# Tuning a nanobody against a Sphingomonas peptidase inhibitor

Target, an I78 family peptidase inhibitor from Sphingomonas (possibly one domain of it): MKAGSIAVTLAAMALAGCATMTEAPPTGPCRVTQAMHQRYAGATFRERLRRTIQRDANAPVARILRDGVPATMDFRPERIDIHLDDGGRIDGLRCG

Starting binder, a 121-residue nanobody: QVQLVESGGGLVQAGDSLRLSCAASGLTVSTYTLGWFRQAPGREREFVASIYASGITRYGTDSVKGRFAISRDNAKNTMYLQMNSLKPEDTAVYYCAAKEFGNFGGKYDYWGQGTQVTVSS

In silico complex, binder last:
């Protein structure tokens, strides 16, 4: 009885450790932190980076914005707005 | 109350160097996007250089890139523009500006009053 209980406990702890490697999808609401400003400001935007930004912001929806390109004026609390400069670098992050 | 105060402008000869300073109060320069703009008489204000919170820099034109260098000193809460190999066409009022990372586009929230740079031939 003791050996079986110990083996089950060790296996459960090992599986729990491995399970923490799976990425949880963002659920909202969106939040933007100062650490995100330090990490992303001026970085060249790429589609992989969009998913990373969404995870950091806890934002299930992302919108790419550029000056001179029309966008809706609505506010969505689960959306991260990623603004790009004319060189394709991130120059703003904001929820909505 | 945010204030940006430029200094270091003046009259110089072509080929000279000049360093502009922008001392900030009411904001922390390391957390803002900072920029230098210039306006010559009869012309639209033009972008010169910016430095992001990340430390990444950007320059407005190829003729400025390689002659001008933007930098900041977080301990002094000050941004700089080192201007080398100055030309008469660099003559303008130079403005420092700052925006929060959440403000979109090229619109800066805070502006200094400007410092005159005059380059004689």
């Amino acid at each position: 009885m003791k050996a079986g209980s110990i083996a089950v406990t060790l296996a459960a702890m090992a599986l729990a450790g491995c399970a923490t490697m799976t990425e949880a999808p963002p659920t909202g609401p969106c939040r933007v932190t100062q650490a995100m400003h330090q990490r992303y400001a001026g970085a060249t935007f790429r589609e992989r980076l969009r998913r990373t930004i969404q995870r950091d912001a806890n934002a299930p929806v992302a919108r790419i914005l550029r000056d001179g390109v029309p966008a809706t004026m609505d506010f969505r609390p689960e959306r991260i707005d990623i603004h790009l400069d004319d060189g394709g670098r991130i120059d703003g992050l904001r929820c909505g | 109350q945010v204030q940006l105060v430029e200094s270091g402008g003046g009259l110089v000869q072509a080929g000279d160097s000049l360093r502009l300073s922008c001392a900030a109060s009411g904001l922390t320069v390391s957390t803002y996007t900072l920029g230098w703009f210039r306006q010559a008489p009869g012309r639209e204000r033009e972008f010169v250089a910016s430095i992001y919170a990340s430390g990444i820099t950007r320059y407005g034109t190829d003729s400025v890139k390689g002659r001008f260098a933007i930098s900041r000193d977080n301990a002094k809460n000050t941004m700089y523009l080192q201007m080398n190999s100055l030309k008469p066409e660099d003559t303008a009022v130079y403005y420092c500006a700052a925006k929060e990372f959440g403000n979109f586009g090229g619109k800066y929230d805070y502006w200094g009053q400007g410092t005159q740079v005059t380059v004689s031939s």

The site on the target spans helical residues Q34, H37 and Q38, a loop holding A41 and G42, and strands bearing L65, H83, D85 and R89 to R94. Numbering runs sequentially along each chain, without an antibody scheme. Mutations are always in the binder, and the residues they contact belong to the target.

Every structure and outcome here reflects a prediction model's view of the interface, and none is a laboratory measurement. Each mutant is built on, and compared with, the current lead, which is initially the starting binder.

## CDR2 and CDR3 across the loop and strands

Y52L replaces a CDR2 tyrosine that rests against target A41, G42 and D91 and hydrogen-bonds to D85. Predicted binding is greatly reduced, and the model cannot place the mutant reliably. Leucine lacks both the broad ring and the hydroxyl, and either loss could matter.

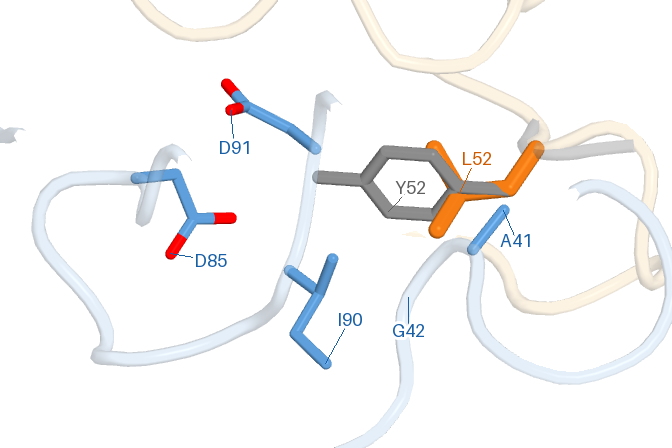
Y52L overlaid on the lead's pose near A41, G42, D85 and D91, with the old side chain gray, the new one orange and target residues blue. In every panel, a dashed line is a polar contact in that particular model; the text goes by what most predictions agree on, which may be fewer bonds.

The next mutant combines S54G, R58K and F101D. S54 hydrogen-bonds to the backbone of target A41, R58 forms salt bridges with D85 and D86, and F101 nestles among H37, A41 and I90 to L93. The modelled interaction gets much weaker, with no dependable pose. A carboxylate near target D91 is a plausible cause, but the three mutations cannot be separated.

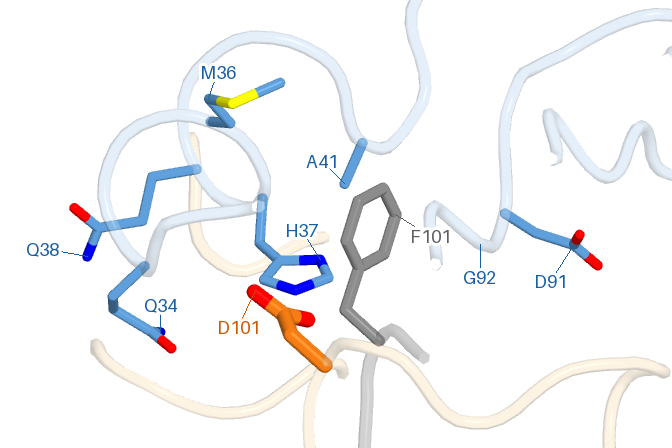
F101D with target H37, A41, D91 and G92.

F104Y adds a hydroxyl to a CDR3 ring lying across target L65, D81, H83 and G92 to R94. The mutation is predicted to be neutral. Tyrosine keeps L65, H83 and R94 but loses the others, suggesting some latitude in how this patch is covered.

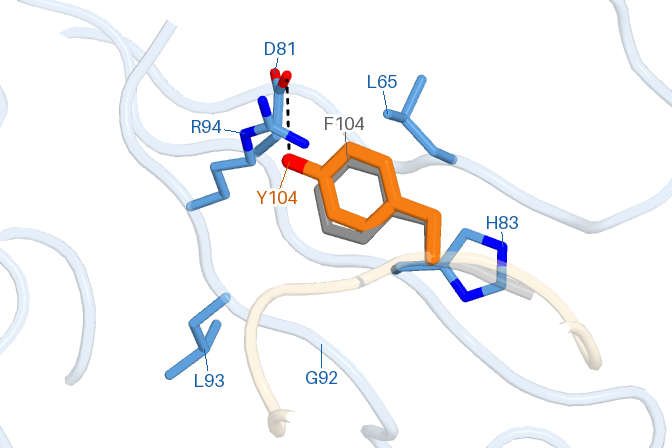
F104Y with target L65, H83 and R94.

Y52K, S54F and G105K together alter both residues beside target A41 and a glycine whose backbone hydrogen-bonds to H83. The mutant is far inferior by the score, and its placement is uncertain. Losing the tyrosine again may be enough, though a bulky residue 54 could also crowd the target's loop.

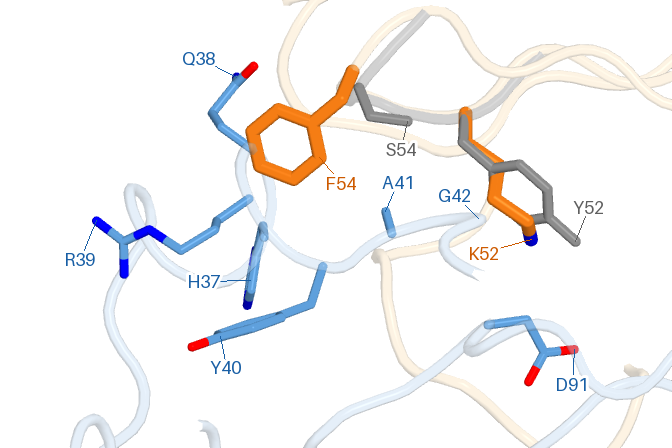
S54F and Y52K overlaid on the lead's pose near target Q38, A41, G42 and D91.

F101R puts a positive charge in place of the ring between target H37, A41 and the D91 strand. This is predicted to weaken binding, and no convincing pose emerges. Despite the nearby aspartate, the spot probably prefers an uncharged side chain.

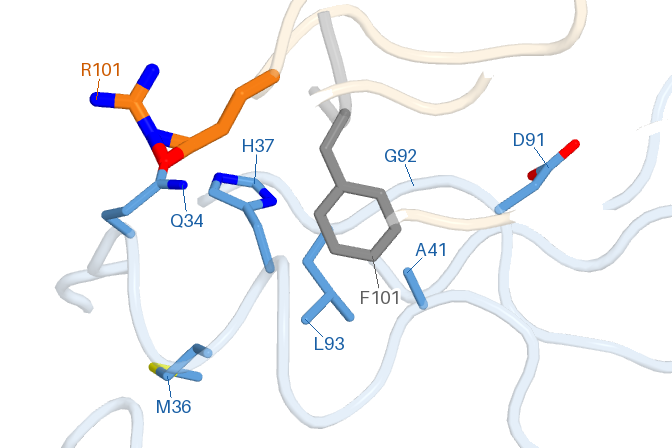
F101R with target H37, A41, D91 and L93.

S54G and G105K now appear as a pair, changing the hydrogen-bond partners of target A41 and H83. Predicted binding is essentially unchanged. Both bonds disappear: G54 only grazes Q38 and A41, and K105 brushes D67. Meanwhile, binder Y52 trades contact with D91 for R89. These bonds seem dispensable, which shifts suspicion for the earlier multiple mutants onto their other mutations.

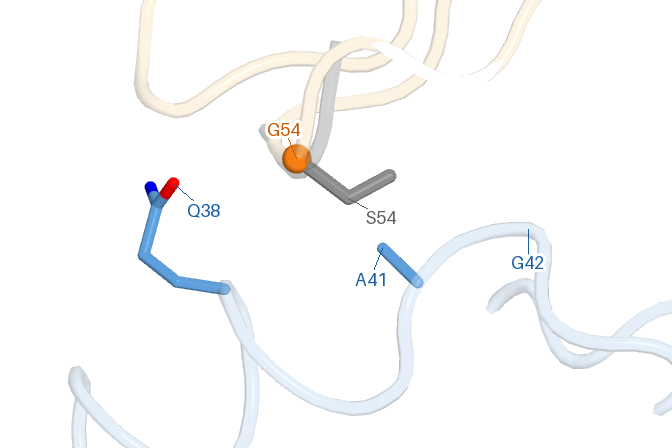
S54G with target Q38, A41 and G42.

## CDR1 at the helix

S30V changes a residue with a backbone hydrogen bond to target Q38. The modelled interaction holds about steady. Valine makes only glancing contact with Q38, so the bond apparently contributes little.

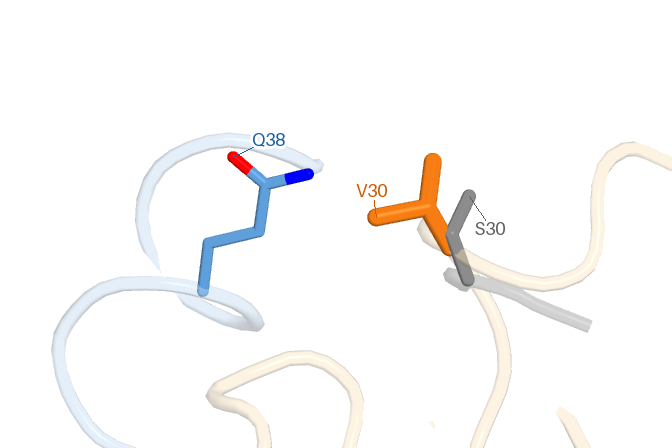
S30V beside target Q38.

S30L, T31R and G105A replace residues that touch target Q38, Q34 and H83, respectively. The combination is predicted to be neutral. L30 has no consistent partner, R31 hydrogen-bonds to Q34, and A105 just skims D67. Either these contacts matter little, or their gains and losses cancel.

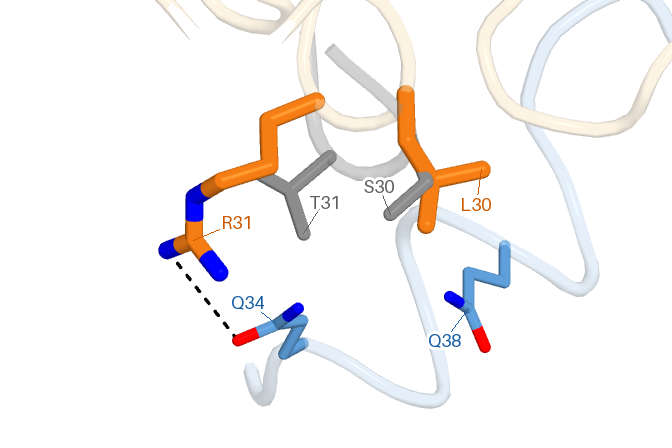
T31R and S30L with target Q34 and Q38.

## CDR2 between helix and loop, with CDR3 alongside

A53L enlarges a side chain that scarcely reaches target H37, Q38 and A41. Predicted binding is improved, and this mutant becomes the current lead. Leucine settles against H37 and A41, probably filling space that alanine leaves open. Binder Y52 gains contact with R89, while T31 leaves Q34 and R58 loses its salt bridge to D86, so those two contacts look expendable.

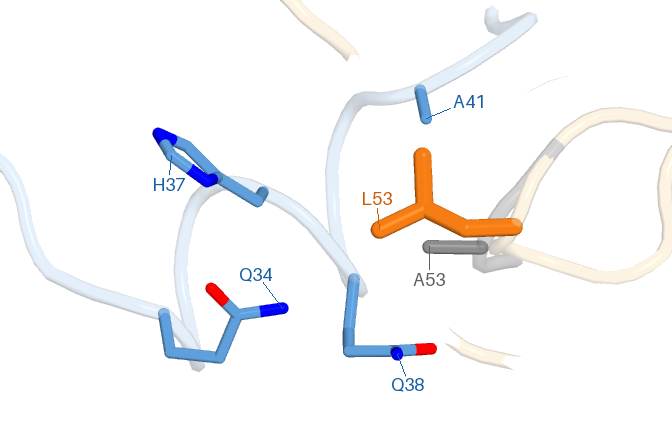
A53L with target H37, Q38 and A41.

On this background, Y52R replaces the tyrosine that touches target A41, G42 and R89 and hydrogen-bonds to D85. The mutation is predicted to be strongly deleterious, leaving the binding mode unresolved. Arginine could in principle pair with D85, but it may fit the loop less well than a ring and be repelled by R89.

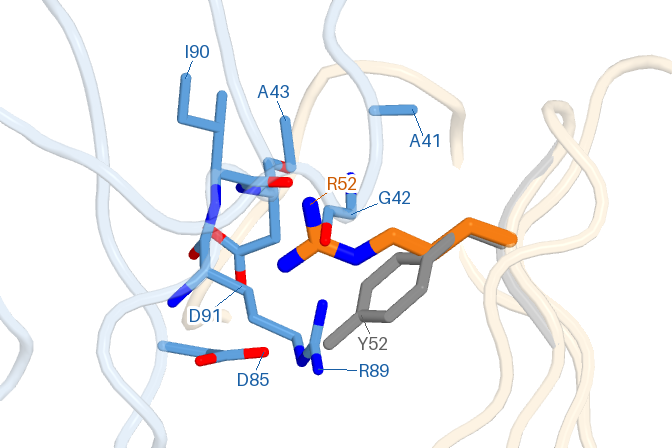
Y52R overlaid on the lead's pose near target A41, G42, D85 and R89.

I56Y swaps the branched side chain against target G42 for an aromatic one. The modelled interaction gets weaker. Tyrosine still touches G42, so the contacts do not explain the drop.

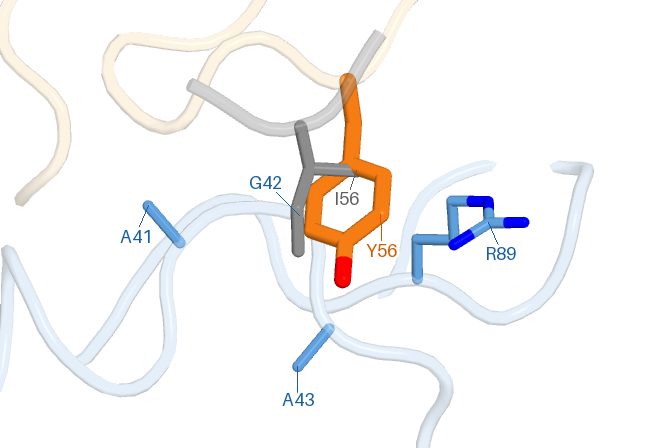
I56Y with target G42 and its neighbors A41 and A43.

I56F and F101L change the G42 contact and the ring beside target H37, A41 and the D91 strand. Predicted binding falls sharply, and the model finds no trustworthy arrangement. An aromatic residue 56 is already suspect, but leucine may also fit poorly at 101.

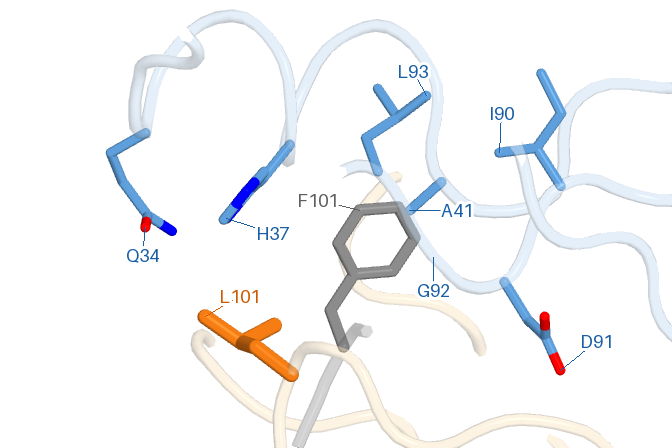
F101L overlaid on the lead's pose near target H37, A41, D91 and L93.

Y52R returns with D109N, pairing replacement of the D85-bonded tyrosine with a change to a CDR3 residue that has no steady partner. By the score, the mutant is far inferior, again without a settled pose. Y52R alone does much the same, so removing the charge at 109 evidently offers no rescue.

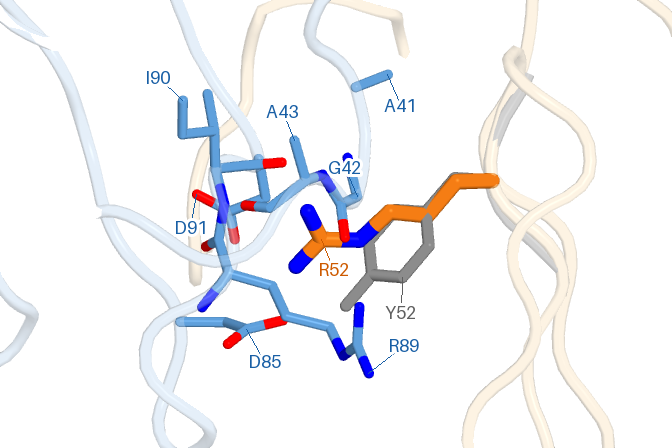
Y52R overlaid on the lead's pose near target G42, D85, R89 and D91.

L53H, S54W and F104Q replace the leucine against target H37 and A41, the serine bonded to A41, and the ring over L65 and R94. Together they are predicted to weaken binding severely, and the pose is unreliable. Two hydrophobic contacts turn polar while residue 54 grows bulky, and any of these changes could be responsible.

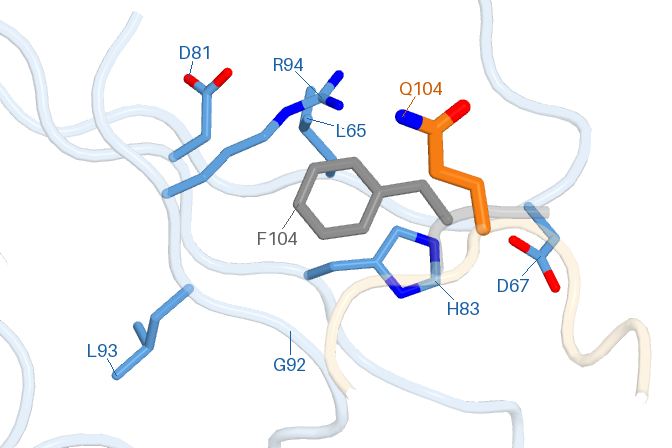
F104Q overlaid on the lead's pose near target L65, D81, H83 and R94.

L53I and S54N revisit the pair beside target H37 and A41. The modelled interaction gets stronger, and both mutations enter the current lead. I53 adds contact with Q38, while N54 touches Q38 and A41 and hydrogen-bonds to the backbone of each. Binder R58 also reaches G87. A closer fit where helix meets loop is the likely reason, although neither mutation is tested alone.

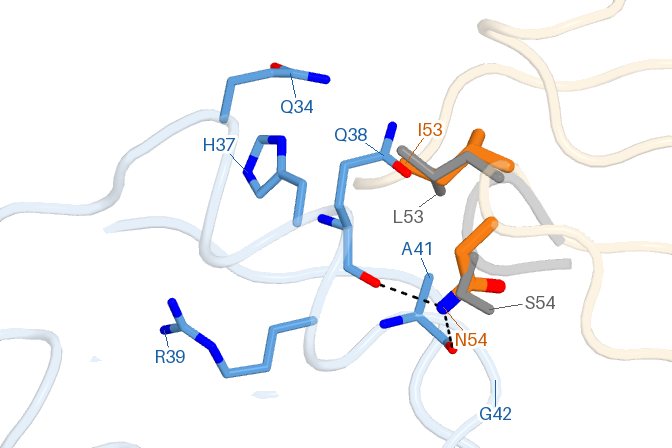
L53I and S54N with target H37, Q38 and A41.

## CDR3 along the strands

F101P, G102T and F104I rework the CDR3 tip. F101 lies among target H37, A41 and I90 to L93, G102 shares a backbone hydrogen bond with D91, and F104 covers the patch around L65, H83 and R94. The trio is predicted to be beneficial and is carried forward.

P101 touches H37 and makes a backbone hydrogen bond with L93, T102 leans on R94, and I104 meets L65, D81, L93 and R94. Binder Y52 and K99 gain close contact with D91, and K99 hydrogen-bonds to H83, while N54 releases Q38 and I56 leaves G42. Proline and the β-branched residues may stiffen the loop in a favorable shape, but the credit belongs to the set. Neither phenylalanine is indispensable in the model.

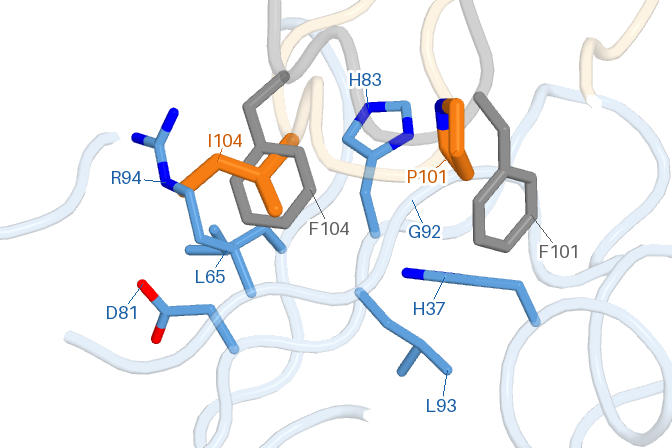
F104I and F101P with target H37, L65, D81, L93 and R94.

## What the target asks of a binder

The best design overall carries A53I, S54N, F101P, G102T and F104I. It is far superior to the starting binder by the score, and its interface is predicted with confidence.

Final sequence: QVQLVESGGGLVQAGDSLRLSCAASGLTVSTYTLGWFRQAPGREREFVASIYINGITRYGTDSVKGRFAISRDNAKNTMYLQMNSLKPEDTAVYYCAAKEPTNIGGKYDYWGQGTQVTVSS

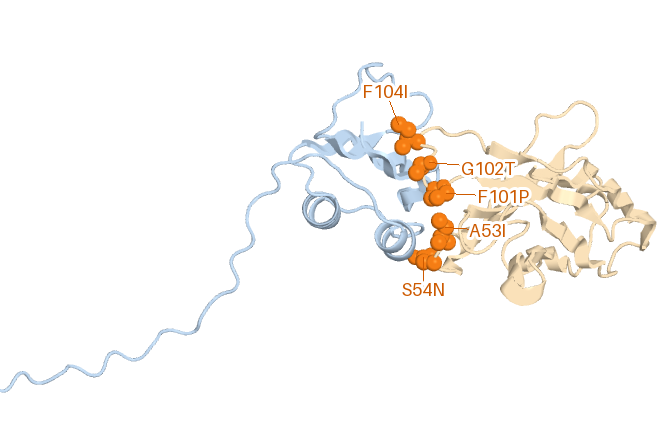
The final complex, with the target pale blue, the binder pale orange and side chains that differ from the start as orange spheres.

In CDR2, the predictions favor keeping Y52, which spans the target's A41 loop and D91 strand and hydrogen-bonds to D85. They favor a branched hydrophobic residue at 53 against H37 and A41, alongside a small polar residue at 54, such as asparagine, that can reach the A41 backbone. Binder R58 and K99 supply positive charges for target D85 and D91, though neither is tested alone.

In CDR3, the favored combination is proline at 101 beside the L93 backbone, threonine at 102 against R94, and isoleucine at 104 over L65 and L93. Positions 30, 31 and 105 tolerate the substitutions tried in the neutral mutants, without predicted gain.

The predictions argue against replacing Y52, placing a charge at 101 or putting an aromatic ring at 56. Bulky residues at 54 and polar ones at 53 or 104 also merit caution, though that evidence comes only from combined mutations.